# Fitting a helical minibinder to LptE

A phenylalanine sits on a strand of the LPS assembly lipoprotein LptE from Geminicoccus, with an isoleucine nearby and polar loops on either side. A 74-residue minibinder lays two helices across this site. Every structure and binding change described here is a computed prediction, and none has been measured.

Target sequence: MRAIRQGRRSFLAASAALTLPGLLGACGFQPLYGDFGGDDVKPELAAVAVIVPHGRLGQSVKAALAADLNPAGISVPPEYFLSVSLGRTTRALAIQLNSTITRYDLILDATFALSRNADNATVYRNRVRRIASYNVSQAPYSTQVAEEDAERRAAVEVSRQIATLLAVFFRDQKVRLDEPAS

Starting binder: SQEEIDKELRRLKRNLKTLQNILDKIYEEYQQQQQQSQDEQQKQEQERIYEEFAKEAREMMQEIQQQRQQLLQQ

In silico complex, binder last:
Amino acid sequence: MRAIRQGRRSFLAASAALTLPGLLGACGFQPLYGDFGGDDVKPELAAVAVIVPHGRLGQSVKAALAADLNPAGISVPPEYFLSVSLGRTTRALAIQLNSTITRYDLILDATFALSRNADNATVYRNRVRRIASYNVSQAPYSTQVAEEDAERRAAVEVSRQIATLLAVFFRDQKVRLDEPAS
Amino acid sequence: SQEEIDKELRRLKRNLKTLQNILDKIYEEYQQQQQQSQDEQQKQEQERIYEEFAKEAREMMQEIQQQRQQLLQQ
Repeated sequence: MRAIRQGRRSFLAASAALTLPGLLGACGFQPLYGDFGGDDVKPELAAVAVIVPHGRLGQSVKAALAADLNPAGISVPPEYFLSVSLGRTTRALAIQLNSTITRYDLILDATFALSRNADNATVYRNRVRRIASYNVSQAPYSTQVAEEDAERRAAVEVSRQIATLLAVFFRDQKVRLDEPAS
Repeated sequence: SQEEIDKELRRLKRNLKTLQNILDKIYEEYQQQQQQSQDEQQKQEQERIYEEFAKEAREMMQEIQQQRQQLLQQ
């Protein structure tokens, strides 16, 4: 009785211990980035260093990309450089009868190139575009704040899309290398 | 160990070469934009963007040179 109970408990405990860590990991944080192979390519994403034009918009994009590509914040030597060119345009959406503009679209265009450091080759290029709207008020400094908030929102959206495209690129590269010869 | 230091120094050298290539490409693109532009305001904006890119890339190169110097002191 004691030997049989001890043996069965030991086998069941070992099996339960092996499955429980996996289940907790699977139930954890599952953002869009993870489902597109982000977990498979975390080392590659963390090894991307970002180059943007200096300035508020460029630094907002760089900060948002750093958060998306390396959320753990682990210092990793760069194996890739990502250069991001940014274009910003505003477009009036709504005009009052007195010709006063009351709403704008802020359009952020990002063209990027991924360079591999091992051979200095450009291995991936793409373009993303995001739009964030804001309202114009009669208080001028409130309009400035609304515009800067729209710019920040567009930068976050562009950065998220770039990170998604990079994750897809790195995953497709891995799948192609693992493809059976036939 | 010395083997690990030597490996890291080679990696930093490759990173510097990649950054120099990126700087060269940014400059070439800037030159093409200047040749195609007739609007002085557009030319000034293109120059500002180029200078902002070049500053960022040079700062990254400077950081890598500092890392290289730290490894050489070990």

Each variant makes one or more swaps in the best binder so far, called the incumbent, and is compared with it.

## Lys25Leu, Glu52Leu, Met60Thr and Ile64Ser

On binder helix 1, Lys25 hydrogen-bonds to the target's Thr122. On helix 2, Glu52 lies against target Pro53 and His54, Met60 covers target Ile51 and Phe81, and Ile64 grazes that phenylalanine. Is a variant with all four swaps predicted to be affinity-enhancing, affinity-reducing or neutral?

Strongly affinity-reducing in the prediction, so the starting design stays. No reliable bound arrangement emerges. Small polar residues at binder positions 60 and 64 may leave the hydrophobic patch poorly covered, but no single swap can be blamed.

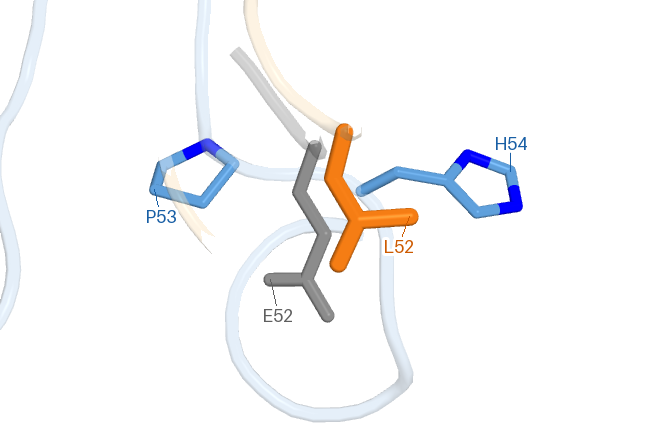
Glu52Leu beside target Pro53 and His54, with the old side chain gray, the new one orange and target residues blue. Dashes in these pictures mark polar contacts in a single prediction; the text follows the consensus of the predictions, so the two can differ.

## Glu56Gln

Glu56, on binder helix 2, touches the target's Ile51 and forms a salt bridge with its Lys62. Is the Glu56Gln variant expected to bind worse than the incumbent?

Yes, it is predicted to be far worse and is dropped. The binder cannot be placed with confidence. Glutamine has nearly the shape of glutamate without the charge, which suggests that the carboxylate matters here.

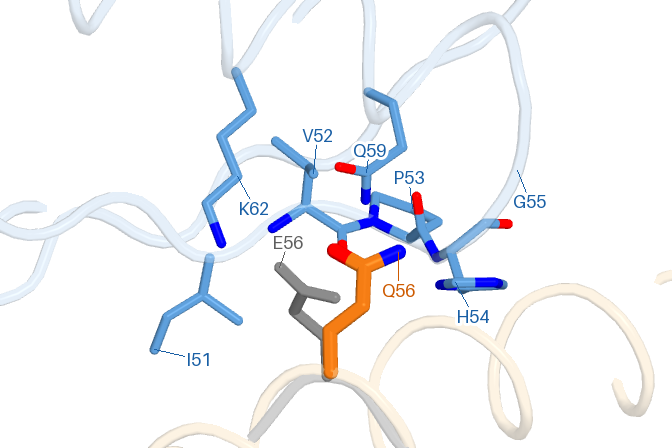
Glu56Gln with target residues including Ile51, His54 and Lys62.

## Lys55His

Lys55, on binder helix 2, rests against the target's His54. Would Lys55His hurt the modelled grip?

No, predicted binding holds about steady, and the incumbent stays. The new histidine still meets target His54, while binder Glu56 shifts toward that residue and away from target Ile51 and Lys62. These changes may offset each other, so the salt bridge itself seems replaceable.

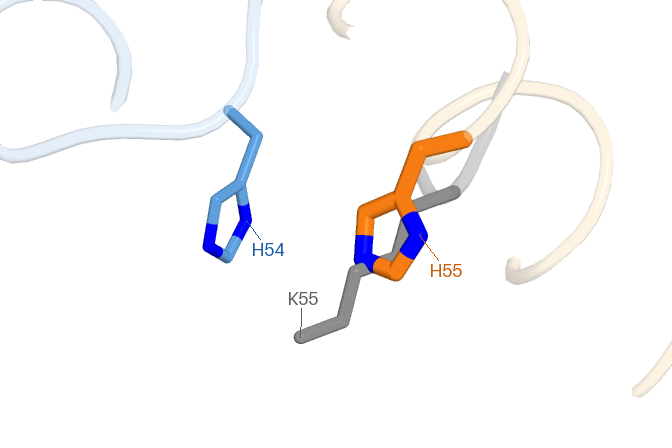
Lys55His next to target His54.

## Met60Ile

Met60, on binder helix 2, lies over the target's Ile51 and Phe81. What is the call on Met60Ile: keep, cut or indifferent?

Cut; computed binding worsens. Isoleucine touches the same residues, so the contacts alone do not explain the loss. Perhaps flexible, unbranched methionine fits this surface better than a side chain that branches close to the backbone.

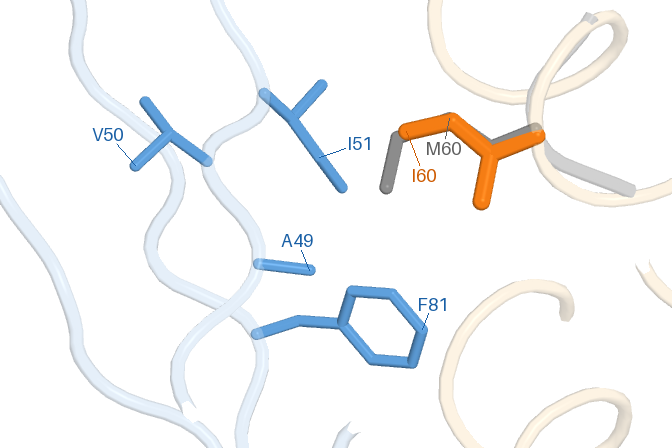
Met60Ile with target Ala49, Val50, Ile51 and Phe81.

## Gln67Glu

Gln67, late in binder helix 2, has no lasting contact with the target. Would Gln67Glu count as a predicted affinity-maturing change?

No, predicted affinity stays essentially flat, and the swap is not kept. Glutamate finds no regular partner either, which probably explains why the added charge matters little.

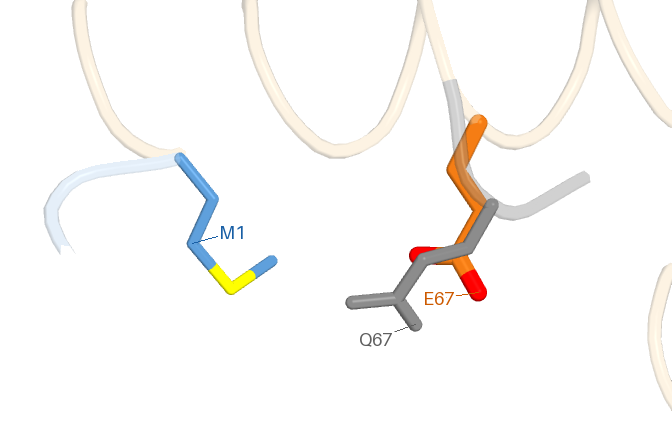
Gln67Glu with target Met1.

## Arg14His, Glu52Arg, Phe53Arg and Ile64Leu

Arg14, on binder helix 1, brushes the target's Asn117, Ala118 and Asn120. On helix 2, Glu52 meets target Pro53 and His54, Phe53 spreads over target Ile51, Val52, Pro53, Val84 and Ser85, and Ile64 skims target Phe81. Do these swaps together help or harm predicted binding?

They harm it severely in the model and are discarded. No convincing complex forms. Replacing a well-packed aromatic ring with charged arginine is a plausible cause, though the other swaps may share responsibility.

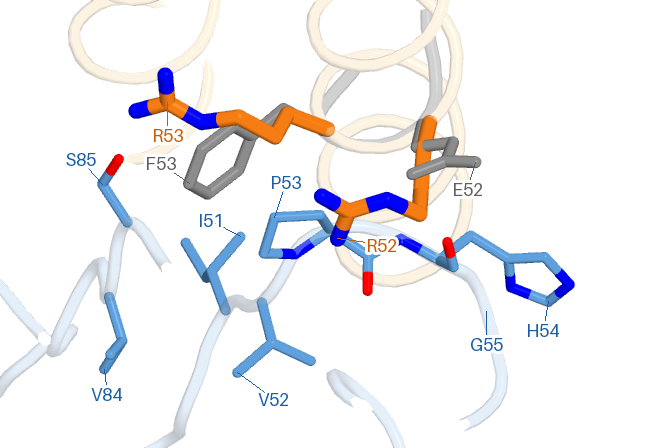
Phe53Arg and Glu52Arg with target residues including Ile51, Pro53, His54 and Ser85.

## Lys17Glu

Lys17, on binder helix 1, leans on the target's Asn120. Should Lys17Glu be classed as enhancing, reducing or neutral for predicted affinity?

Reducing, by the computed comparison, so lysine stays. Glutamate only grazes target Asn120, although binder Thr18 gains a backbone hydrogen bond to that residue. The lost packing may be the cost, or a negative charge may sit poorly beside the target loop that carries Asp119.

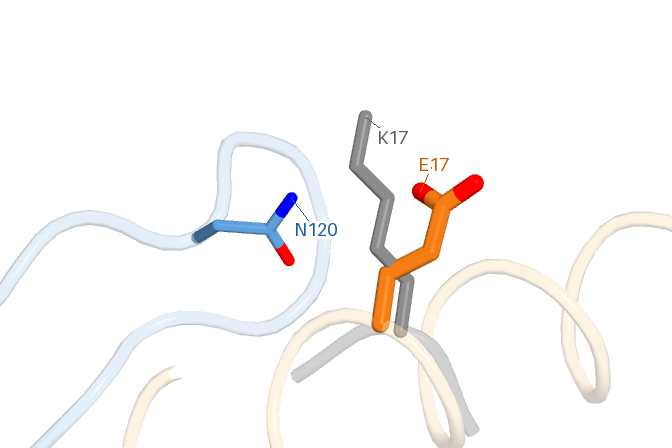
Lys17Glu beside target Asn120.

## Arg11Asn

Arg11, on binder helix 1, lies against Pro77 in a target loop. Is the Arg11Asn variant a worse binder than the incumbent in the model?

Yes, predicted binding is much worse, and the swap is rejected. The variant has no dependable placement on the target. Asparagine may offer too little reach and surface to cover the proline ring.

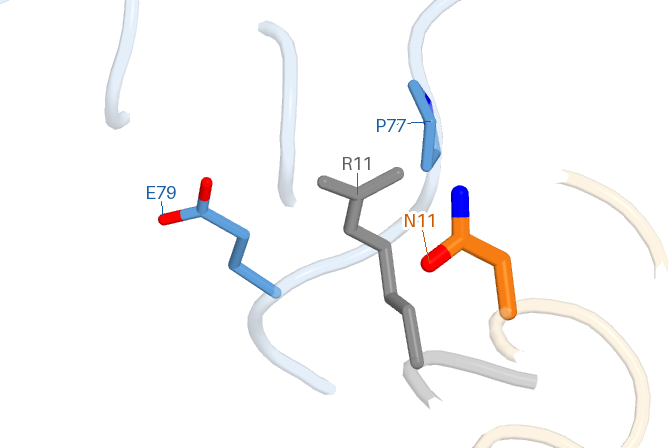
Arg11Asn with target Pro77 and Glu79.

## Thr18Glu

Thr18, on binder helix 1, touches the target's Phe81 and hydrogen-bonds to its Asn117 and Asn120. Would Thr18Glu loosen the predicted grip?

Yes, it is expected to weaken binding greatly, so threonine remains. The model settles on no trustworthy complex. A likely difficulty is the cost of stripping water from a carboxylate wedged between an aromatic ring and a loop that already bears an aspartate.

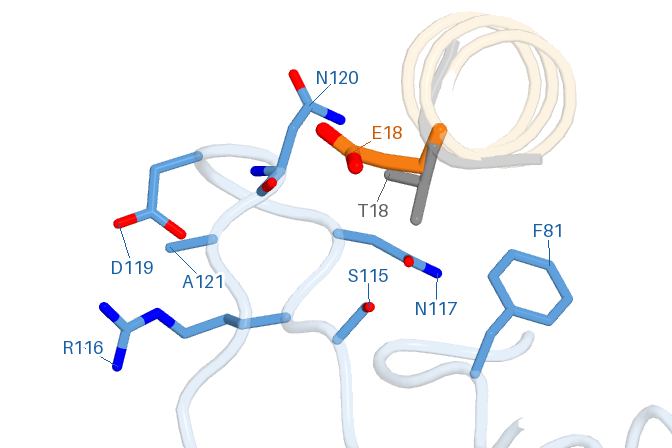
Thr18Glu with target residues including Phe81, Asn117, Asp119 and Asn120.

## Ile26Lys

Ile26, on binder helix 1, makes no consistent contact with the target. Is Ile26Lys one to keep, cut or treat with indifference?

Keep; predicted binding improves, and this variant becomes the incumbent. Lysine hydrogen-bonds to Ser85 on a target strand, and its long reach and polar tip probably account for the gain.

Other contacts adjust too. Binder Thr18 trades a hydrogen bond to target Asn117 for a backbone one to target Asn120, and binder Glu56 meets target His54. Binder Ile22 and Phe53 lose touch with target Ile51 and Val52, respectively.

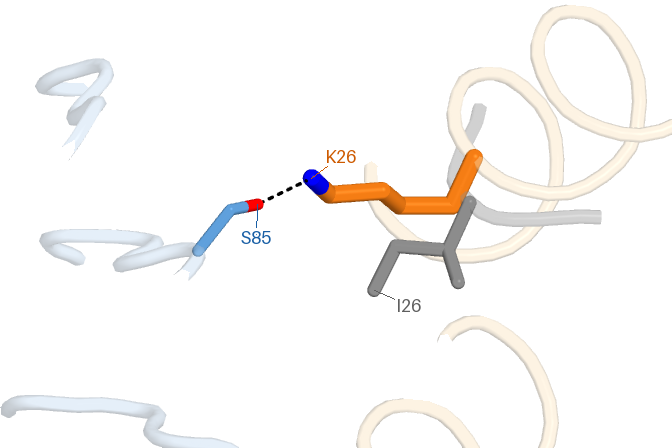
Ile26Lys with target Ser85.

## Asn15Asp

Asn15, on binder helix 1, sits against the target's Phe81 and hydrogen-bonds to its Asn117. Would Asn15Asp mature the computed affinity?

No, it sharply erodes predicted affinity and is left behind. Aspartate keeps both interactions, and nearby binder residues even add some, so the contacts do not account for the result. One possibility is that charge is costly beside the aromatic ring. Aspartate also lacks the amide's ability to donate hydrogen bonds.

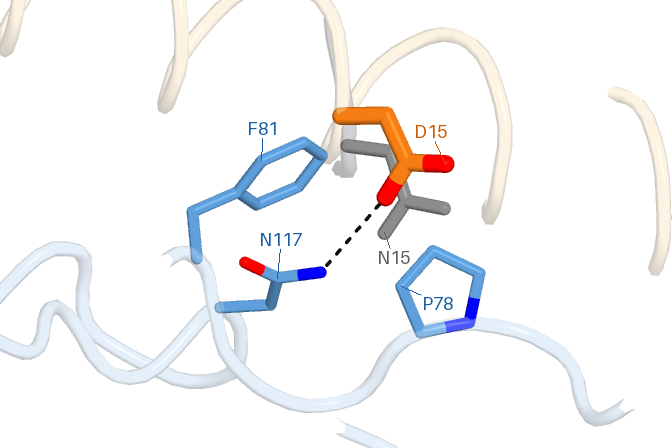
Asn15Asp with target Pro78, Phe81 and Asn117.

## Lys55His alongside Lys26

Binder Lys55 still rests on the target's His54, now in an incumbent that carries Lys26. Does Lys55His help or harm modelled binding here?

It helps in the prediction and is carried forward. Histidine keeps the contact with target His54, and binder Thr18 regains its hydrogen bond to target Asn117. The same swap is neutral in the starting design, so the adjustments that accompany Lys26 may let the two histidine rings meet more favorably.

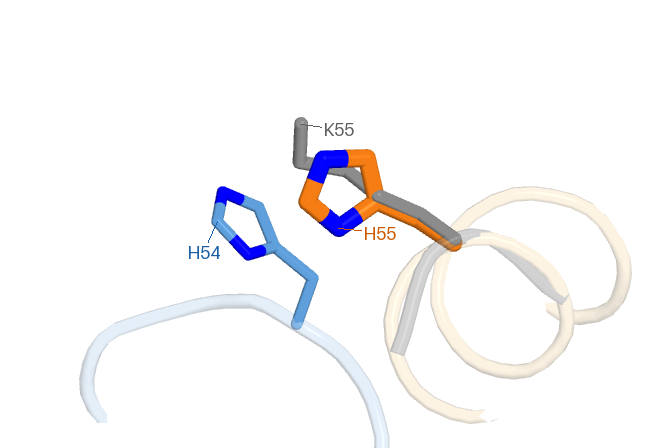
Lys55His beside target His54.

## Thr18His

Binder Thr18 contacts the target's Phe81 and hydrogen-bonds to its Asn117 and Asn120. Is Thr18His predicted to enhance affinity, reduce it or be neutral?

About neutral as computed, so the incumbent stands. Histidine additionally reaches target Ser115 and Arg116, and its hydrogen bonds go to Ser115 and Asn117. However, binder Lys17 loses target Asn120, and binder Lys25 loses its bond to target Thr122. The gains and losses may cancel. Since a ring fits here, glutamate's difficulty is more likely charge than size.

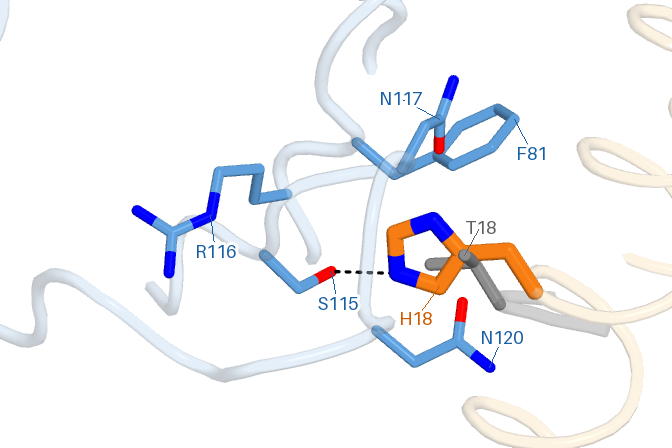
Thr18His with target Phe81, Ser115, Arg116, Asn117 and Asn120.

## Lys17Met, Lys26Met, Glu52Leu and Glu56Val

On binder helix 1, Lys17 touches target Asn120 and Lys26 bonds to target Ser85. On helix 2, Glu52 lies along target Pro53 and His54, sharing a backbone hydrogen bond with the latter, and Glu56 also bonds to that histidine. Would these four swaps hurt the modelled hold on the target?

Yes, predicted binding weakens drastically, and none is kept. No credible docking remains. The hydrophobic replacements cannot make the side-chain hydrogen bonds of lysine and glutamate, which may explain the loss, but their individual effects cannot be separated.

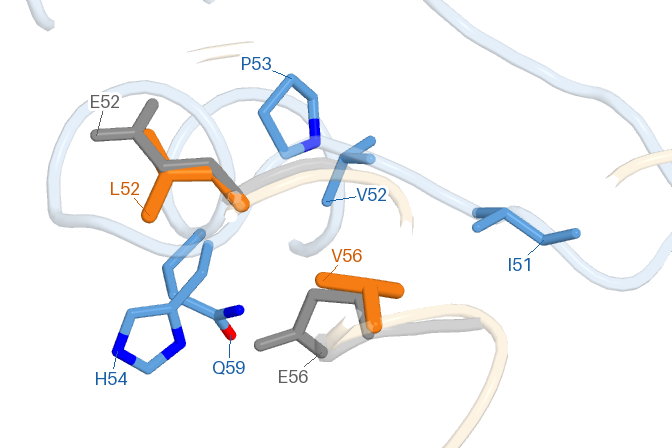
Glu56Val and Glu52Leu with target residues including Pro53, His54 and Gln59.

## Arg11His, Thr18His, Asn21His and Ile49Asp

On binder helix 1, Arg11 meets target Pro77, Thr18 engages target Phe81, Asn117 and Asn120, and Asn21 just brushes target Asn120. Ile49, on helix 2, has no regular target partner. What is the call on this set: keep, cut or indifferent?

Keep; computed binding improves, and all four swaps enter the incumbent. Binder His11 touches target Pro77 and Glu79 and hydrogen-bonds to the backbone of Pro78. Binder His18 again reaches target Ser115 and Arg116, while binder His21 takes over from Lys17 against target Asn120. Binder Asp49 makes no lasting contact. The binder's Arg14 gains hydrogen bonds to target Asn120 and the Asn117 backbone, and its Asn15 gains one to the target's Pro78 backbone.

This richer network across two loops probably underlies the improvement. Thr18His alone is neutral, so the gain appears to need at least one of its companions.

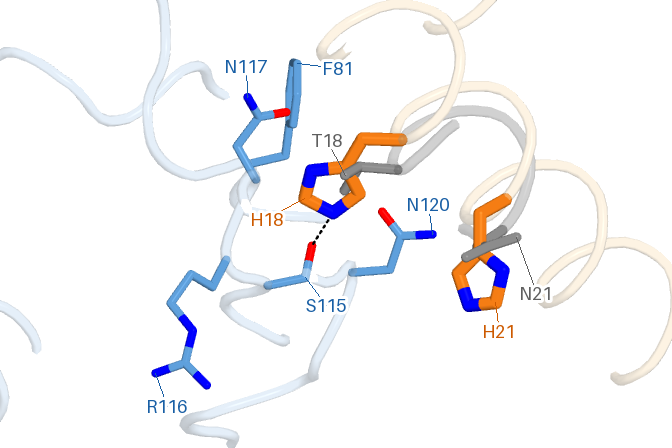
Thr18His and Asn21His with target Phe81, Ser115, Arg116, Asn117 and Asn120.

## Lys26Arg

Lys26, on binder helix 1, hydrogen-bonds to the target's Ser85. Would Lys26Arg be affinity-maturing in the model?

No, predicted affinity stays roughly level, and lysine is retained. Arginine bonds to the same serine, suggesting that either long, positively charged donor serves.

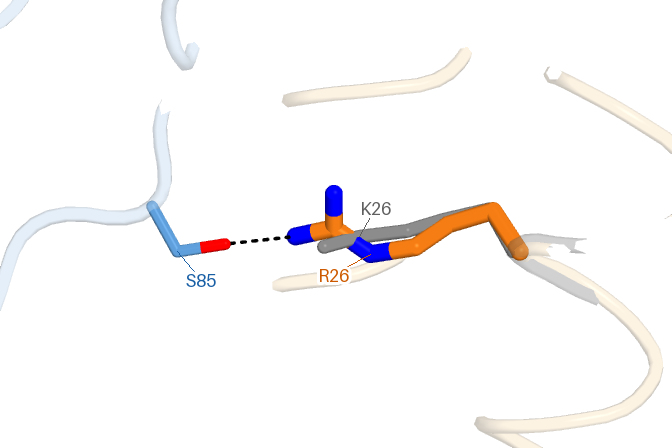
Lys26Arg with target Ser85.

## The resulting binder and what LptE asks of it

The best design carries Arg11His, Thr18His, Asn21His, Ile26Lys, Ile49Asp and Lys55His. It is predicted to bind far better than the starting design, with a confidently modelled interface.

Final binder: SQEEIDKELRHLKRNLKHLQHILDKKYEEYQQQQQQSQDEQQKQEQERDYEEFAHEAREMMQEIQQQRQQLLQQ

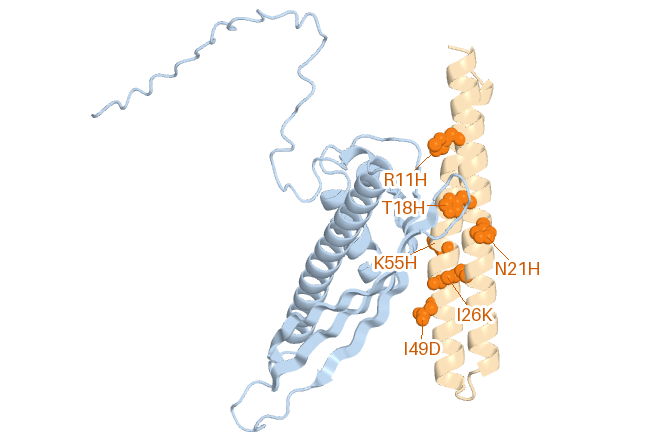
The whole final complex, with the target pale blue, the binder pale orange and side chains that differ from the start as orange spheres.

The predictions favor a hydrophobic center, with binder Leu19, Ile22, Phe53 and Met60 covering the patch formed by target Ile51 and Phe81. At binder position 60, methionine is preferred to isoleucine.

Around that center, they favor polar side chains that both pack and hydrogen-bond. On helix 1, this means a neutral amide at 15, lysine or arginine at 26 to reach target Ser85, and histidines at 11, 18 and 21, whose benefit is seen only as a group with Asp49. On helix 2, Glu52, His55 and Glu56 gather around target His54, with the benefit of His55 appearing only once binder Lys26 is present.

The predictions argue against acidic residues at binder positions 15, 17 and 18, which face the target loop from Asn117 to Asn120. They also disfavor asparagine at binder position 11, loss of the carboxylate at 56, and wholesale replacement of the charged rim with hydrophobic side chains.